# Nanobody variants against MJ0928

The target was MJ0928, a putative protein N5-glutamine methyltransferase from Methanocaldococcus jannaschii. The site spanned its N-terminal strand, a nearby loop and helix with both acidic and nonpolar side chains, and a hairpin near the C terminus. All structures and binding effects here were predicted rather than measured, and may be mistaken.

Target sequence: MIIEIEGIKLKLHPEVYEPAEDSILLLKNLVDVKNKDVLEIGVGTGLISIACAKKGAKKIVGVDINPYAVKLAKENAKLNNVNISFFESDLFENVTGKFDVILFNPPYLPTSEDEKIDSYLNFAFDGGKDGREILDRFIYELPNYLKKGGVVQILQSSLTGEKETINKLKPLGFKVEISARLKVPFEELMVINAWRL

Starting nanobody (VHH): QLQLVESGGGLVQAGGSLRLSCTASGFTSLMGWFRQGPGKEREFVASIFWYIDVTYYADSVKGRFTISRDNAKNTLYLQMNSLKSEDTAVYYCAARVRTRGRKPFDYDYWGKGTRVTVSS

Folding the sequences together gives this model.
Amino acid sequence: MIIEIEGIKLKLHPEVYEPAEDSILLLKNLVDVKNKDVLEIGVGTGLISIACAKKGAKKIVGVDINPYAVKLAKENAKLNNVNISFFESDLFENVTGKFDVILFNPPYLPTSEDEKIDSYLNFAFDGGKDGREILDRFIYELPNYLKKGGVVQILQSSLTGEKETINKLKPLGFKVEISARLKVPFEELMVINAWRL
Amino acid sequence: QLQLVESGGGLVQAGGSLRLSCTASGFTSLMGWFRQGPGKEREFVASIFWYIDVTYYADSVKGRFTISRDNAKNTLYLQMNSLKSEDTAVYYCAARVRTRGRKPFDYDYWGKGTRVTVSS
């Protein structure tokens, strides 16, 4: 089954996180990627990476820990006639090189062990006990993969503390701003831009 | 208890148009339309992300059907144009309250449906 959202055709899969308010907010607030090297971590269906290709990115690498997501994102890139390098990786583990733009929509729901989904889909939601476990690992590794003058865009919920994210990025030499906000029931979604100066 | 009430179904000639409405009694983050034809499984038609105002469609109805909302009336619409006999179905309004679904097409609340019959 194929859907079309924001001019992009996507196949869906039961084991892969589908587009939602968070991915759409990031999509609508992407920085200029034209002629840039772009890395997306957590590609899901491939929506954001495919959008970057359509916007003229020079090179796009997309990774996901979920092998179903990697396979689906490759299929969706073909469906949209774009060429993107997709492969399996736990965050940066299998990533080499440095990028102009890094995009991350982390898993952010606070979950206990009793709430975990027994499937690959769980990687899209499980942010650990405070909802920050994966995000904090990403921030720790981030400076090794972002070019000087580059930008990271992080999608974040108010449930996982944007102040803490900002406080962790600034000592690493980033200039941080919130570039977009969306109020939804019980939370606020934000796009955080951090520039490596 | 979120309640969803559909209206606007009826009999229409092929090539005609109908507009369906669905009023929600409370907050929703995602609302959509599904349909079930005679002897068929329920299928996705179109949805709208309420707070970001982004729509998406099944490939089979794109260009003929338009989903929209009226935030002041808390009402979802489906404008159906260029109707075909294969569009004959019971149309269901569906909603999800939480911001993220846990699986594709994860809707928690359903209306009772409104019947659309397209005659040739």

Numbering is sequential along each chain and follows no antibody scheme.

## CDR3 and the target's loops

The first mutant combined T99A, G101I and Y107F. Binder Thr99 lay against target Glu21 and Val184 and hydrogen-bonded to Glu187, while binder Gly101 grazed the target and Tyr107 made no lasting contact. The modelled interface was about as stable as before, so the starting design remained the running best. Ala99 kept only target Val184, and the other new side chains added little. Threonine's hydrogen bond seemed dispensable in this combination.

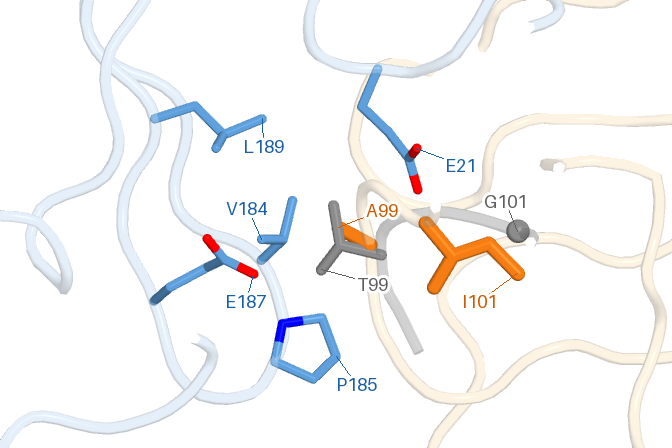
T99A and G101I with target Glu21, Val184 and Glu187, showing old side chains in gray, new ones in orange and target residues in blue. These views use one predicted model apiece and draw its polar contacts as dashes; only those that persist from model to model count as bonds in the text.

K103L replaced a binder lysine that brushed target Glu18 and Leu121. It made for a far worse predicted binder. Leucine only skimmed target Ile117, Leu121 and Phe125, and binder Asp59 lost its backbone hydrogen bond to target Ile2. The change may have given up a favorable charge without burying much nonpolar surface in return.

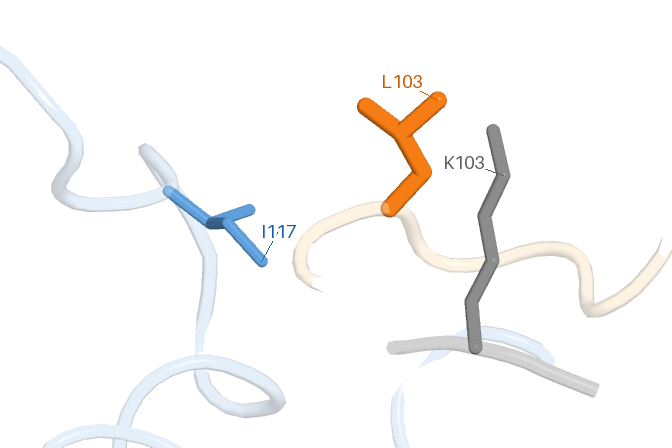
K103L near target Ile117, with the old binder overlaid on the new pose.

## CDR1 and CDR2 along the helix

V54E put an acid in CDR2 where valine had rested on target Ile5, Glu6 and Ile24. With it, the binder's hold was expected to loosen. Glu54 formed a salt bridge with target Lys28 but left Ile5 and Glu6, and the pose shifted. The ion pair probably could not repay the cost of placing a charge on a partly nonpolar patch.

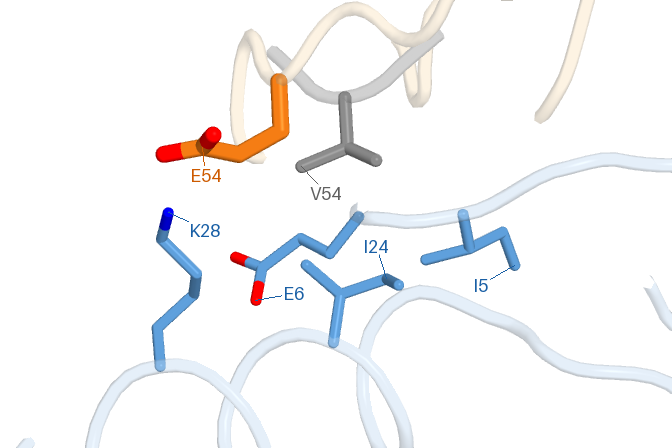
V54E with target Ile5, Glu6, Ile24 and Lys28.

S29Y enlarged a CDR1 serine that only just reached target Glu21. The computed outcome for engagement was essentially no change. Tyrosine covered target Glu21, Val184 and Pro185 and hydrogen-bonded to the Pro185 backbone. Binder Thr99 meanwhile lost target Glu21 and Val184, so the ring may simply have taken over existing contacts.

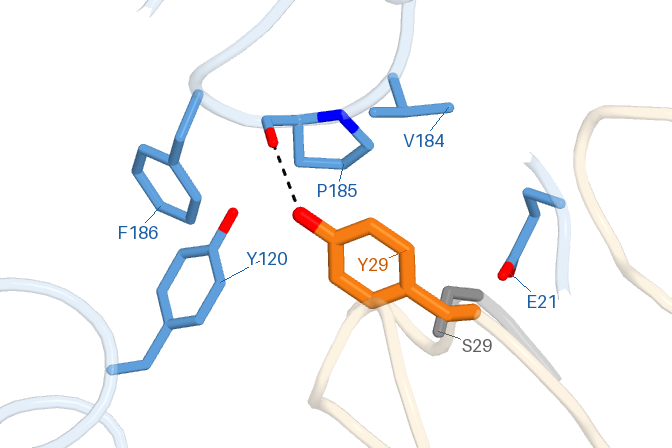
S29Y with target Glu21, Val184 and Pro185.

I52M altered a CDR2 isoleucine seated on target Ile24, Leu25 and Leu182. In our computational screen it probably weakened binding. Methionine kept those partners and added target Glu21, but binder Tyr51 and Val54 lost some packing. The longer, more flexible side chain may have unsettled its neighbors.

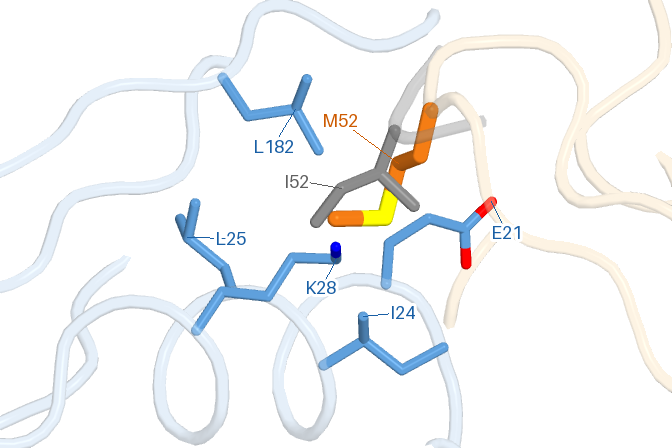
I52M with target Glu21, Ile24, Leu25 and Leu182.

## CDR1 and CDR3 around the acidic patch

F27Y, K103Y and P104N came together. Binder Phe27 had grazed target Pro185, binder Lys103 had brushed target Glu18 and Leu121, and binder Pro104 had rested on target Pro14 and Glu18. Against the running best, still the starting design, this mutant ranked lower for predicted binding. Tyr27 met target Pro185 and Phe186, Tyr103 met target Leu109 and Phe125, and Asn104 hydrogen-bonded to the backbone of target Pro14. However, the pose shifted and some CDR2 contacts were lost, which may have outweighed these gains.

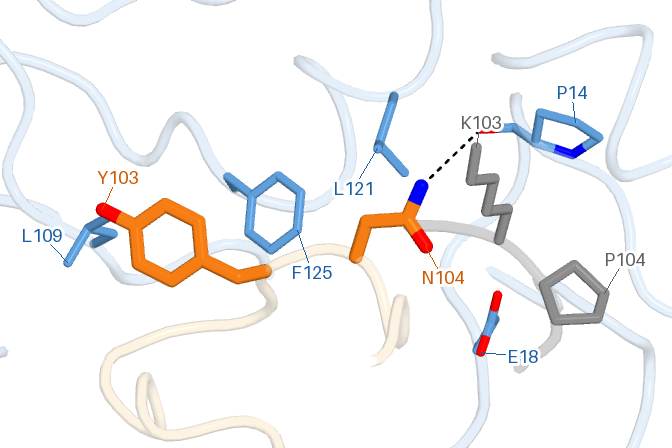
P104N and K103Y with target Pro14, Glu18, Leu109 and Phe125, the old binder overlaid on the new pose.

The next mutant carried L30R, R98Y and P104L. Binder Leu30 and Arg98 had no persistent partners, while Pro104 sat on target Pro14 and Glu18. The modelled interface was more stable, and this became the running best. Arg30 formed a salt bridge with target Glu21, and Tyr98 leaned on target Phe186. Leu104 lay against target Leu12, Glu18 and Pro19 and made a backbone hydrogen bond to Glu18, using an amide hydrogen that proline lacks. Each change could have helped, but none was tested alone.

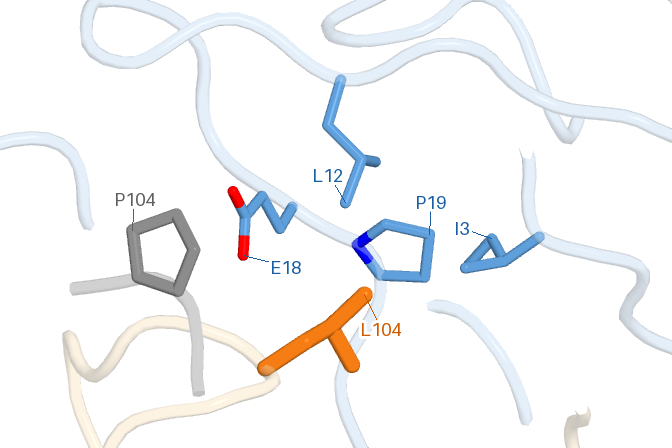
P104L with target Leu12, Glu18 and Pro19, the old binder overlaid on the new pose.

## The strand and helix face

F49I, V54L and T99Y were made on this new background. Binder Phe49 had covered target Ile5, Ala20, Glu21 and Ile24; binder Val54 had touched target Ile5, Glu6, Ile24 and Lys28; and binder Thr99 had met target Glu21. The combination made for a far worse predicted binder. In a shifted pose, Ile49 kept only target Glu21, and Leu54 only target Ile5 and Ile24. Tyr99 gained packing and a hydrogen bond to target Tyr108. Thinner CDR2 packing was a likely cause, though the bulky tyrosine could also have displaced the binder.

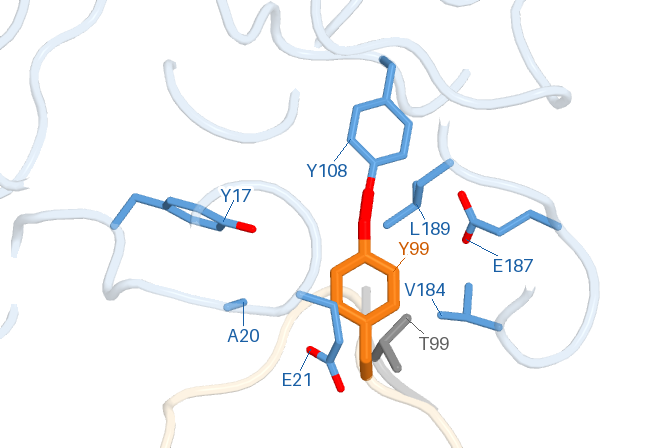
T99Y with target Ala20, Glu21, Tyr108, Val184 and Leu189.

T55S removed a methyl group from a binder threonine in light contact with target Glu4 and Ile5. The hold was predicted to tighten slightly, and the change was carried forward. Serine remained peripheral, now also skimming target Glu6. The contacts did not explain the gain.

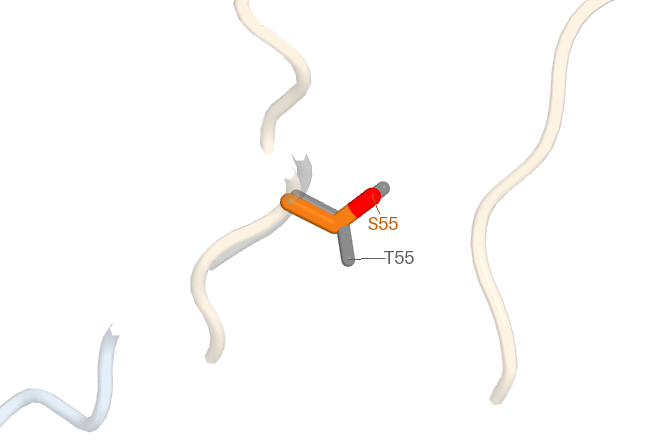
T55S, with no target residue near enough to draw.

S29R, V54F and R100W followed. Binder Ser29 had touched target Pro185, Val54 had occupied its usual patch, and binder Arg100 had paired with target Asp22 while lying against Tyr108 and Glu187. The computed outcome for engagement was a large loss. Arg29 formed salt bridges with target Glu21 and Glu187, Phe54 kept valine's partners, and Trp100 moved to target Pro107, Phe123 and Ser157. The pose shifted, and binder Lys103 left target Pro14 and Glu18. The added bulk may have been too much to accommodate, but no single change could be blamed.

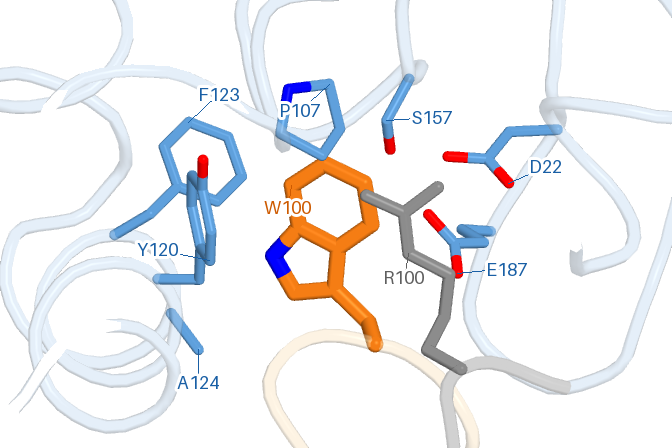
R100W with target Asp22, Pro107, Phe123 and Ser157.

I52Y placed a ring where the binder's isoleucine touched target Ile24, Leu25, Lys28 and Leu182. It was predicted to leave binding about the same and was not kept. Tyrosine retained the helix contacts and traded target Leu182 for a hydrogen bond to Asn29, apparently an even exchange.

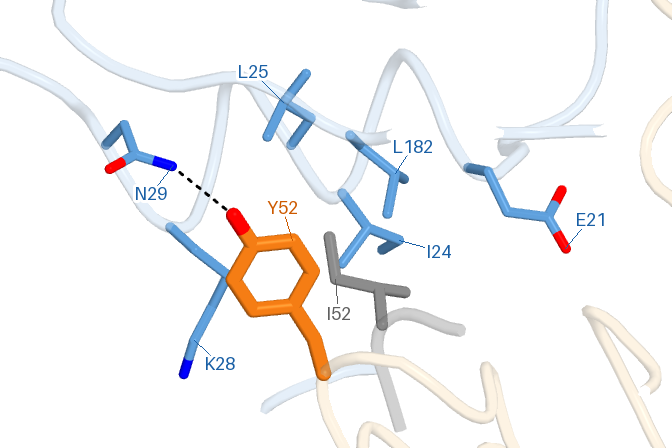
I52Y with target Ile24, Leu25, Lys28, Asn29 and Leu182.

## The hairpin and its neighboring surfaces

Y51L changed a CDR2 tyrosine lying on target Val184 and Pro185. Benchmarked against the running best, it ranked higher for predicted binding and took its place. Leucine kept target Val184, while binder Tyr98 picked up target Pro185. The smaller side chain may have let the two binder loops fit the hairpin more comfortably.

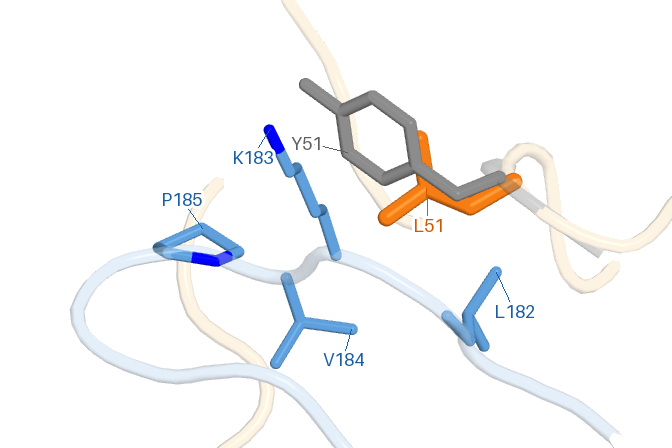
Y51L with target Leu182, Lys183, Val184 and Pro185.

V54P replaced the binder valine on target Ile5, Glu6, Ile24 and Lys28. The modelled interface was less stable. Proline lost target Ile5 but kept the rest, and binder Ile52 gained a backbone hydrogen bond to target Lys28. Proline's shape and constrained backbone probably suited this spot less well than valine's.

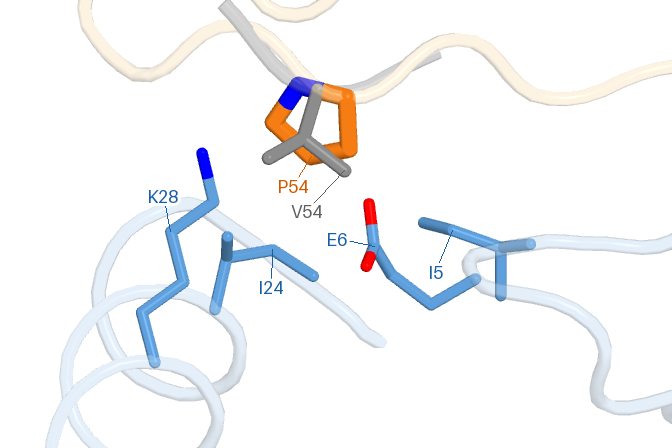
V54P with target Ile5, Glu6, Ile24 and Lys28.

R100M removed the charge from a CDR3 arginine that by then formed a salt bridge with target Glu187. It made for an essentially unchanged predicted binder, and arginine stayed. Methionine lay against target Leu109 and Glu187, suggesting that packing could stand in for this ion pair.

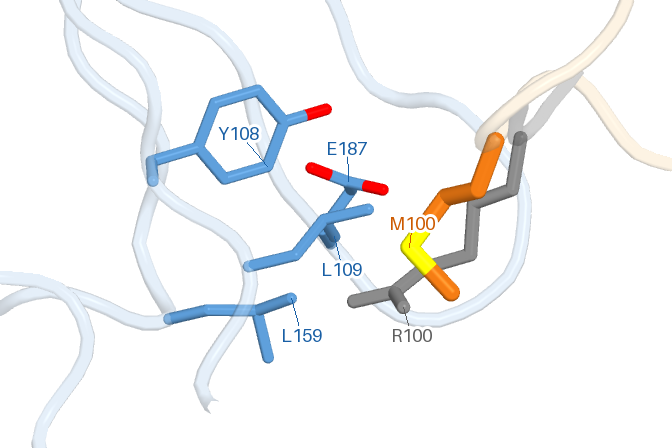
R100M with target Tyr108, Leu109, Leu159 and Glu187.

## The whole interface

The best design carried L30R, Y51L, T55S, R98Y and P104L. It ranked far above the start for predicted binding, with a confidently modelled interface.

Final sequence: QLQLVESGGGLVQAGGSLRLSCTASGFTSRMGWFRQGPGKEREFVASIFWLIDVSYYADSVKGRFTISRDNAKNTLYLQMNSLKSEDTAVYYCAARVYTRGRKLFDYDYWGKGTRVTVSS

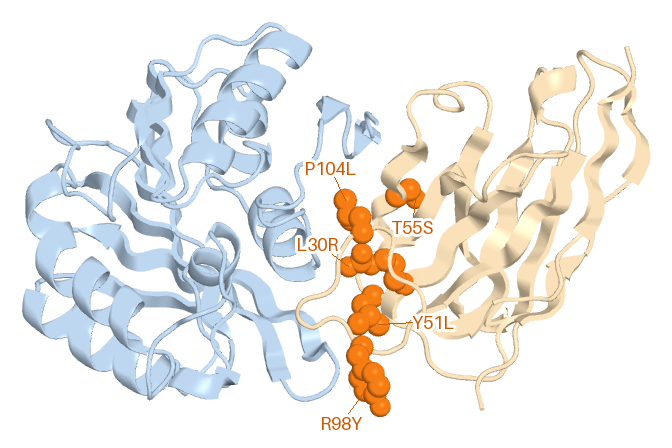
The final complex, with the target pale blue, the binder pale orange and side chains that differ from the start as orange spheres.

The predictions favored a binder with well-fitted nonpolar side chains across the target's strand and helix. Binder Phe49, Ile52 and Val54 surrounded target Ile24, while binder Tyr57 and Asp59 made backbone hydrogen bonds with target Glu4 and Ile2. Position 54 did best with compact valine. Position 52 tolerated tyrosine but probably not methionine, and at the hairpin position 51 preferred leucine to tyrosine.

Around that core, the predictions favored, as a set, a positive charge at binder position 30 facing target Glu21, an aromatic at 98 on target Pro185 and Phe186, and leucine at 104 along target Leu12 to Pro19. Binder position 100 did not need its charge. The predictions argued against replacing binder Lys103 with leucine, putting an acid or proline at 54, and combining changes that added local contacts while shifting the whole pose.